# Editing a nanobody against a Burkholderiaceae PAAR domain-containing protein

The target, a PAAR domain-containing protein from Burkholderiaceae, or possibly one domain of it: MPKMMALKGNLTTTGGQVLDGDHSNLDNGQPYTYHMALASCGHCGQTGPILGTANTWSVGSTHSVLDGDIVMCACPHGNNRVIARSTTYYSE

The starting binder, a 119-residue nanobody: EVQLLESGGGLVQPGGSLRLSCAASGRLSSKHTLAWFRQAPGKERELVSEILIGGYIDYADSVKGRFTISRDNSKNTLYLQMNSLKPEDTAVYYCNAALYTLYGTYNYWGQGTLVTVSS

A model of the two together, with the target as the first chain:
């Protein structure tokens, strides 16, 4: 049941990508993204804010973004969603 | 597989400029994001700049206006133009290619090139 937290660079369900993150909050060098950070939509081509739903906050900062959180764009509400993946694979 | 090799590091005075290059071999595609990271002594590795899918470019706040990332697809090479260098820019700079998939992220890293900004 725990949902994964989203990182800058994660894809969206329409083929878009999370474009921004908190550079002070890293997972192995990759910034975690946050509520109201921008992501793109691969269908309509717009960028818009991610509506983060994480229950966990740090004091004085924005909400985290979870797997499946909505990205606002010109598509019908709920079509564009973050696909959170934090598993990292290295070649070599 | 993707292999990355950085070059262009060196010693430079504050206010100077350097241009880093990262030659890629192997199968880079338009679905790879390309990035520069750096790691200063005693600090965690940090993202400096990247080119995301669709050509979206981002910079760390500390380098905005001074650094410019670019790529030359015909040469399969990523660049970082670093202007107005400061001592706090001293670090090993790493080239990164990332392929984000529905099942995880594949990261490829270069060996790094040292940049020292010192008077």

The site combines target strand residues, including Gly9, Leu11 and Gln17, with loop residues such as Lys8, Leu19, His23, Gln30, Ile83 and Arg85. The binder's CDR2 faces Lys8, Gln17 and Leu19, its CDR3 reaches Leu11, Gln30 and Arg85, and its framework rests against His23, Gly29 and Pro31. Numbering is sequential along each chain and follows no antibody scheme.

All structures and binding effects described here are computed, and none is measured. Each round edits the best design so far, called the parent sequence, and is judged against it.

## Round 1: E50W/L52Y/Y106I

In the starting binder, Glu50 lies against the target's Lys8, Leu52 against Gln17 and Leu19, and Tyr106 against Tyr89. Replacing all three is predicted to impair binding. The variant has no reliable placement on the target. Two larger aromatic residues may crowd CDR2, but their effect cannot be separated from that of Y106I.

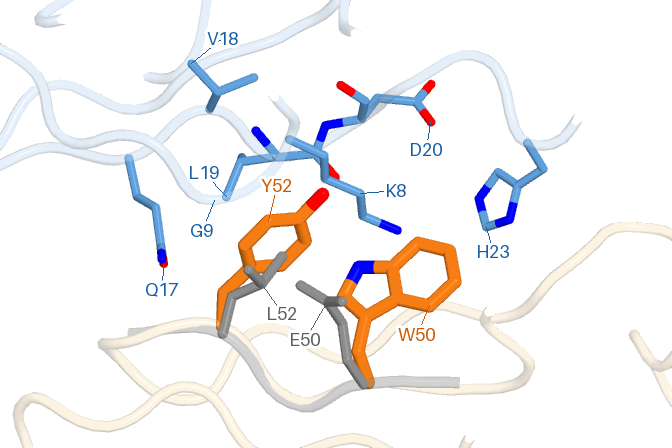
L52Y and E50W laid onto the parent's pose near target Lys8, Gln17 and Leu19, with old side chains gray, new ones orange and target residues blue. These views use one predicted model apiece and draw its polar contacts as dashes; only those that persist from model to model count as bonds in the text.

## Round 2: D58V/L102E/T105V

The binder's Asp58 forms a salt bridge with target Lys8, while lying near the like-charged Asp20. Leu102 contacts target Ile83 and makes a backbone hydrogen bond to Arg85, and Thr105 grazes target residues 87 to 89. The calculation disfavors this set and leaves its pose uncertain. Losing the salt bridge and placing a charge beside nonpolar Ile83 are both plausible costs.

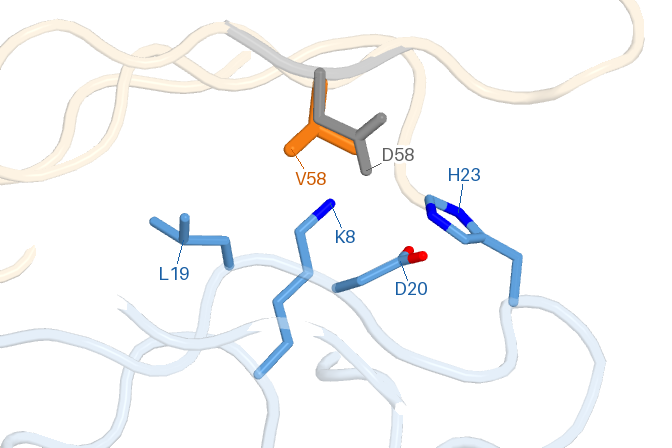
D58V laid onto the parent's pose, with target Lys8, Asp20 and His23.

## Round 3: Y100M

Tyr100 in CDR3 covers the target's Gly9 and Leu11 and hydrogen-bonds to Gln30. Methionine here is predicted to weaken binding, and no dependable complex emerges. It lacks both the ring and the hydroxyl, and this particular parent may rely on either to hold its pose.

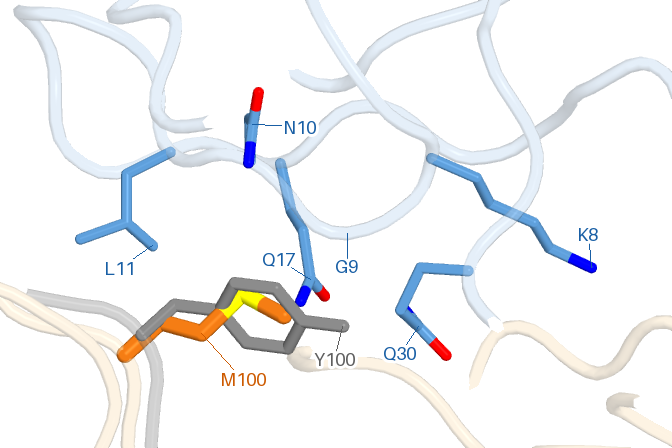
Y100M among target Gly9, Leu11 and Gln30.

## Round 4: Y56A

The ring of the binder's Tyr56 spans target Leu19, Ser40 and Thr47. Cutting it back to alanine is disfavored by the calculation. The resulting pose is too uncertain to read, but a methyl group probably covers too little of this patch.

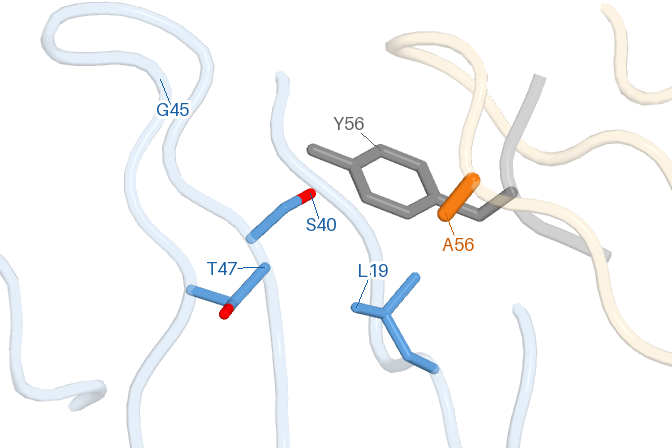
Y56A beside target Leu19, Ser40 and Thr47.

## Round 5: I53A/Y103E

Ile53 touches the target's Gln17 and hydrogen-bonds to it through the backbone, while Tyr103 makes a backbone hydrogen bond to target Tyr89. The pair of edits is predicted to impair binding, with no clear docking arrangement. Backbone bonds could in principle survive substitution, so lost side-chain contact or altered loop shape may be responsible.

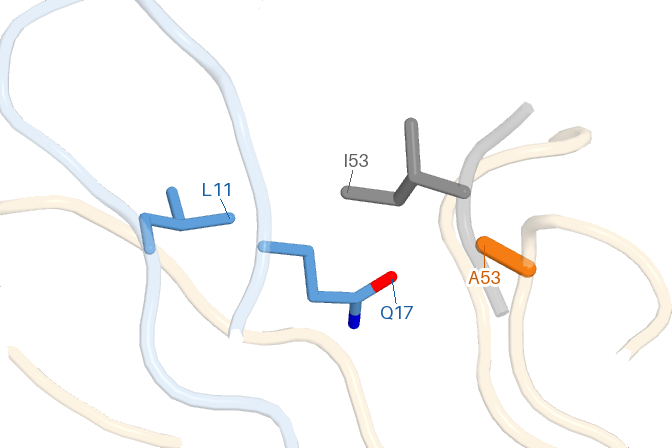
I53A with target Leu11 and Gln17.

## Round 6: T33F/L102F/G104T

Thr33 in CDR1 only brushes target Gln17. In CDR3, Leu102 engages target Ile83 and Arg85, and Gly104 lightly touches Arg85 and Tyr89. Enlarging all three is predicted to weaken binding. The model cannot place the variant with confidence, and although crowding is possible, no one edit can be blamed. The starting design remains the parent sequence.

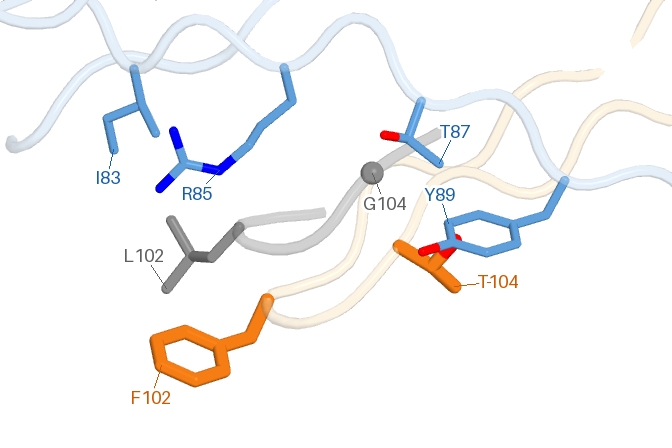
L102F and G104T laid onto the parent's pose near target Ile83, Arg85 and Tyr89.

## Round 7: E50D/G104S

Glu50 rests against the target's Lys8 without forming a salt bridge, and Gly104 has only glancing contact with target Arg85 and Tyr89. Together, these edits are predicted to improve binding.

Asp50 now forms a salt bridge with Lys8, while Ser104 makes no persistent contact. Elsewhere, the binder's Glu44 meets target Leu26, Asp58 keeps its salt bridge but loses its close packing with Lys8, and Leu102 leaves Ile83. The shorter acid plausibly positions its charge better, although a contribution from Ser104 cannot be excluded. Both edits enter the parent sequence.

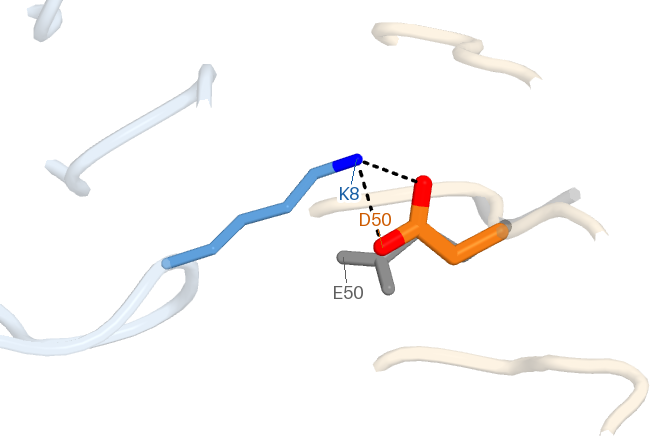
E50D beside target Lys8.

## Round 8: Y59F/Y100M/L102Y

Tyr59 skims target His23. Tyr100 lies over target Gly9, Asn10 and Leu11 and hydrogen-bonds to Gln30, while Leu102 retains only its backbone bond to Arg85. This combination is predicted to strengthen binding.

The pose shifts. Met100 fits against Gly9, Leu11 and Gln30, Tyr102 adds contact with Leu11 and Ile83, and Phe59 remains peripheral. The binder's Leu47 exchanges a backbone hydrogen bond with target Gly29 for one with His23, and Asn96 bonds to Gln30. Phe37 takes over from Glu44 at target Leu26, and Ala60 leaves His23.

Y100M alone was disfavored in round 3, so its effect appears to depend on context. Flexible methionine may suit this surface once a neighboring ring covers Leu11 and Ile83. All three edits are carried forward.

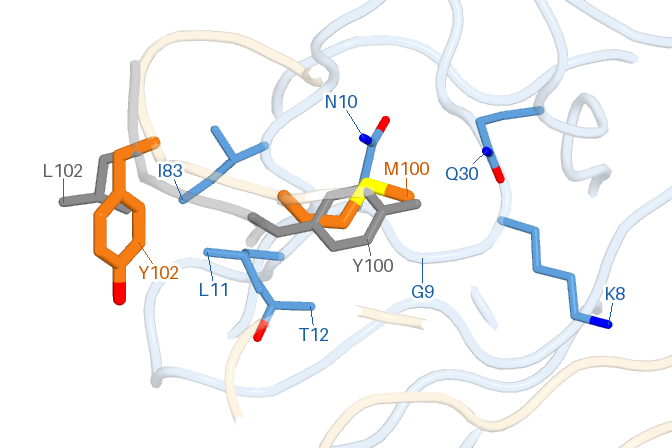
Y100M and L102Y with target Gly9, Leu11, Gln30 and Ile83.

## Round 9: D50E/I53A/D58R

Asp50 and Asp58 both pair with the target's Lys8, and Ile53 holds target Gln17. Changing them together is predicted to impair binding severely, and no trustworthy pose remains. Arg58 could complement target Asp20, but it also replaces a partner of Lys8 with a like charge. That is a likely cost, perhaps compounded by the longer acid at 50 and the smaller residue at 53.

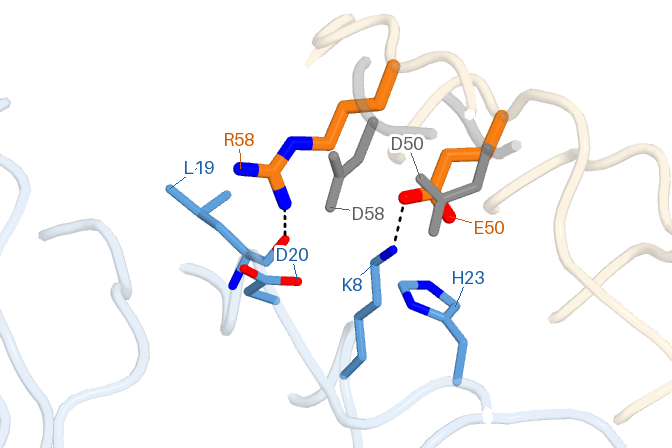
D58R and D50E around target Lys8 and Asp20.

## Round 10: N107S

The binder's Asn107 hydrogen-bonds to the backbone of target Asn28, and both touches and bonds to Gln30. Serine leaves predicted binding essentially unchanged. It keeps the Asn28 bond and gives up Gln30, which suggests that this link to Gln30 is dispensable here. The edit is not retained.

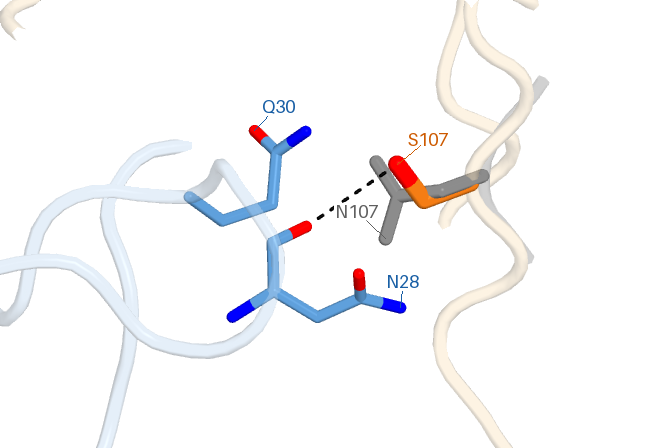
N107S near target Asn28 and Gln30.

## Round 11: Y56V

In the current pose, Tyr56 contacts only Leu19 of the target. The calculation rates valine about the same, even though it scarcely reaches Leu19. The contrast with round 4 may arise because the ring no longer covers Ser40 and Thr47, or because valine preserves more bulk than alanine. Tyr56 stays.

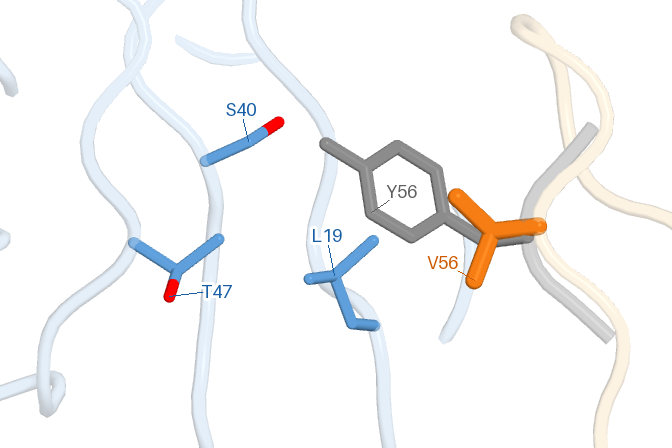
Y56V with target Leu19, Ser40 and Thr47.

## Round 12: L52W/Y102D

Leu52 sits against target Gln17 and Leu19, while Tyr102 covers Leu11 and Ile83 and bonds to Arg85. These edits are strongly disfavored by the calculation. The binder adopts a different pose, with Trp52 at target Arg85 and Ser86 and Asp102 making no lasting contact. Tryptophan may not fit the original site, and aspartate is a poor match for a nonpolar patch.

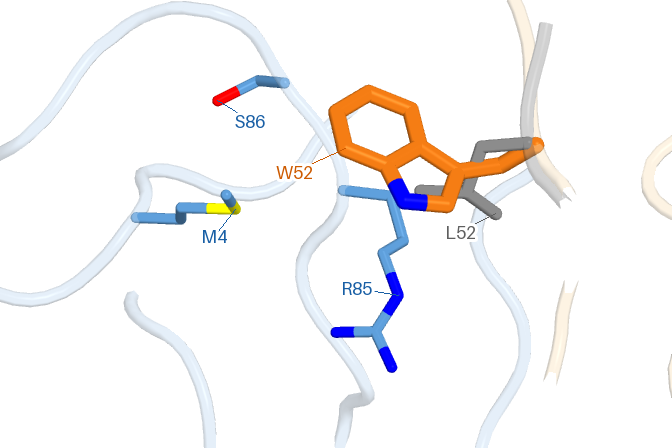
L52W near target Met4, Arg85 and Ser86, with the old binder laid onto the new pose.

## Round 13: L52I/N107S

Leu52, beside target Gln17 and Leu19, becomes its isomer, and Asn107, at target Asn28 and Gln30, again becomes serine. The pair is predicted to weaken binding greatly.

Ile52 touches the same residues, and Ser107 keeps the Asn28 bond. The binder's Trp109 gains a hydrogen bond to Asn28, while Leu47 loses its backbone bond with His23. Since N107S alone was neutral, L52I is the likelier cause. Branching nearer the backbone may disturb the fit, but the contacts do not explain so large an effect.

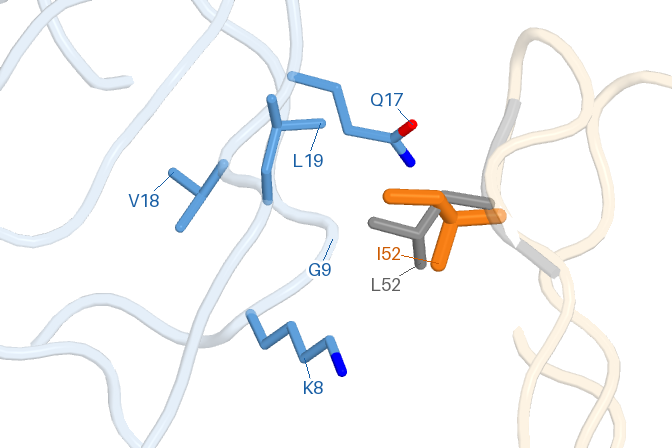
L52I against target Gln17 and Leu19.

## Round 14: L52R/S104T/T105I

Leu52 contacts target Gln17 and Leu19, Ser104 grazes Arg85, and Thr105 hydrogen-bonds to Asn10 and the backbone of Arg85. Substituting all three is predicted to impair binding sharply, leaving the pose unresolved. Isoleucine has no hydroxyl for polar bonding, and Arg52 would bring positive charge near target Lys8. Either could account for the result.

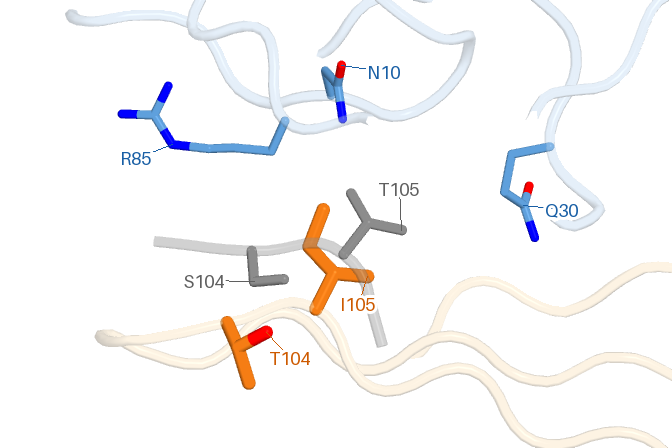
T105I and S104T laid onto the parent's pose near target Asn10, Gln30 and Arg85.

## Round 15: L52A/Y103R

This round shortens Leu52, the partner of target Gln17 and Leu19, and puts a charge in place of Tyr103, which only skims target Arg85. The calculation heavily disfavors the pair.

Ala52 hardly reaches either partner. Arg103 gains a backbone hydrogen bond to Arg85, but the binder's Thr105 loses its bonds to Asn10 and Arg85, and Asn96 its bond to Gln30. Thinner CDR2 contact and disrupted CDR3 bonding probably outweigh the gain.

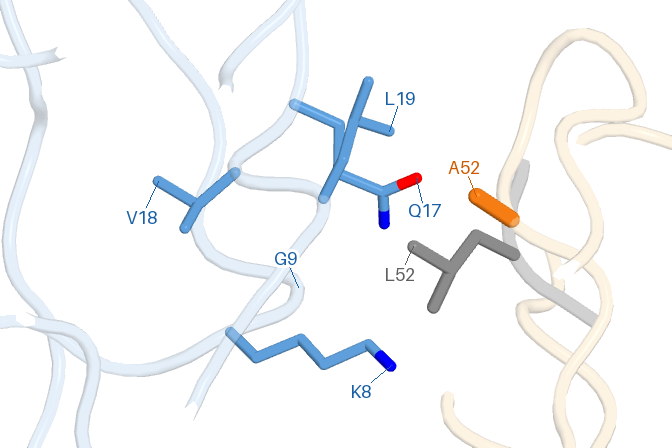
L52A opposite target Gln17 and Leu19.

## Round 16: Y56F/T101H/Y102V

Tyr56 rests on target Leu19, Thr101 brushes Leu11 and Arg85, and Tyr102 engages Leu11, Ile83 and Arg85. These edits are predicted to weaken binding by a wide margin.

The pose shifts, letting Phe56 reach Ser40 and Thr47 as well and Asp58 press against Lys8. Val102 keeps Ile83 and Arg85 but loses Leu11, which His101 only grazes. The binder's Phe37, Leu47 and Asn96 also lose the interactions they gained in round 8. Valine may be too small to support that arrangement, though it is not tested alone.

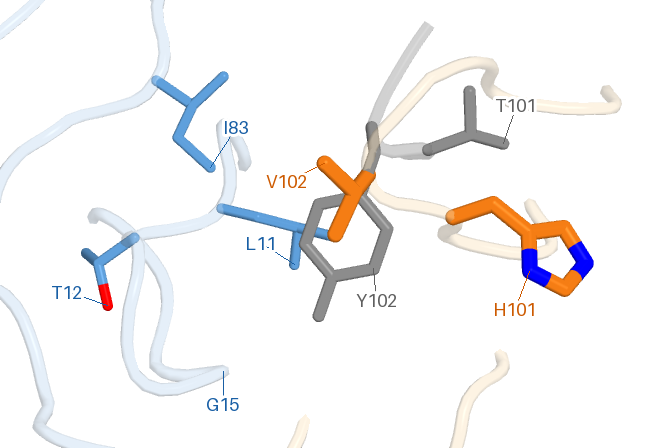
Y102V and T101H near target Leu11, Thr12 and Ile83.

## Round 17: G55D

Gly55 in CDR2 has no stable contact with the target. Aspartate at this position is predicted to improve binding. It makes no stable contact either, so the interface offers no direct explanation, and an effect on loop conformation or overall charge is only conjecture. The edit is kept.

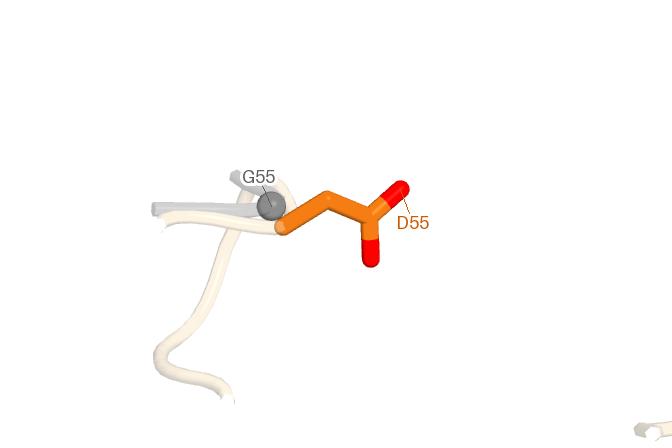
G55D, with no target residue close enough to be drawn.

## The final design and what the target favors

The best design carries E50D/G55D/Y59F/Y100M/L102Y/G104S: EVQLLESGGGLVQPGGSLRLSCAASGRLSSKHTLAWFRQAPGKERELVSDILIGDYIDFADSVKGRFTISRDNSKNTLYLQMNSLKPEDTAVYYCNAALMTYYSTYNYWGQGTLVTVSS

It is predicted to bind far better than the starting nanobody, although its modelled interface is only moderately confident.

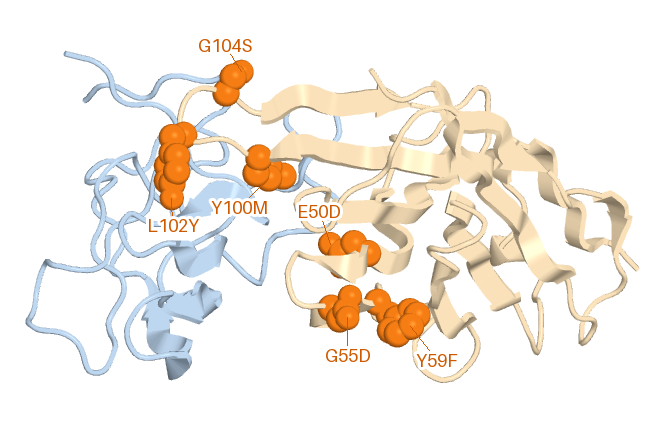
The final complex, with the target pale blue, the binder pale orange and side chains that differ from the start as orange spheres.

In CDR2, the predictions favor aspartates at 50 and 58 to pair with target Lys8, leucine at 52 against Gln17 and Leu19, and Ile53 with its backbone bond to Gln17. Every variant that replaces Leu52 is disfavored, although each also carries other edits. Aspartate is favored over glycine at 55 without touching the target.

In CDR3, the predictions favor Met100 together with Tyr102, covering the target's Gly9, Leu11 and Ile83. Small polar side chains complete this face, with Thr105 bonding to target Asn10 and Arg85, Asn96 to Gln30 and Asn107 to Asn28. The framework contributes through Phe37, Arg45, Leu47 and Trp109, which lie along the target loop residues His23, Leu26, Gly29 and Pro31. In this pose, valine is tolerated at 56 and serine at 107.

The calculations argue against combinations that remove an acidic partner of Lys8, change the size or branching at 52, put an acid or a small side chain at 102, or take the hydroxyl from 105. Most of this evidence comes from grouped edits, and a substitution disfavored in one parent sequence can belong to a favored combination in another.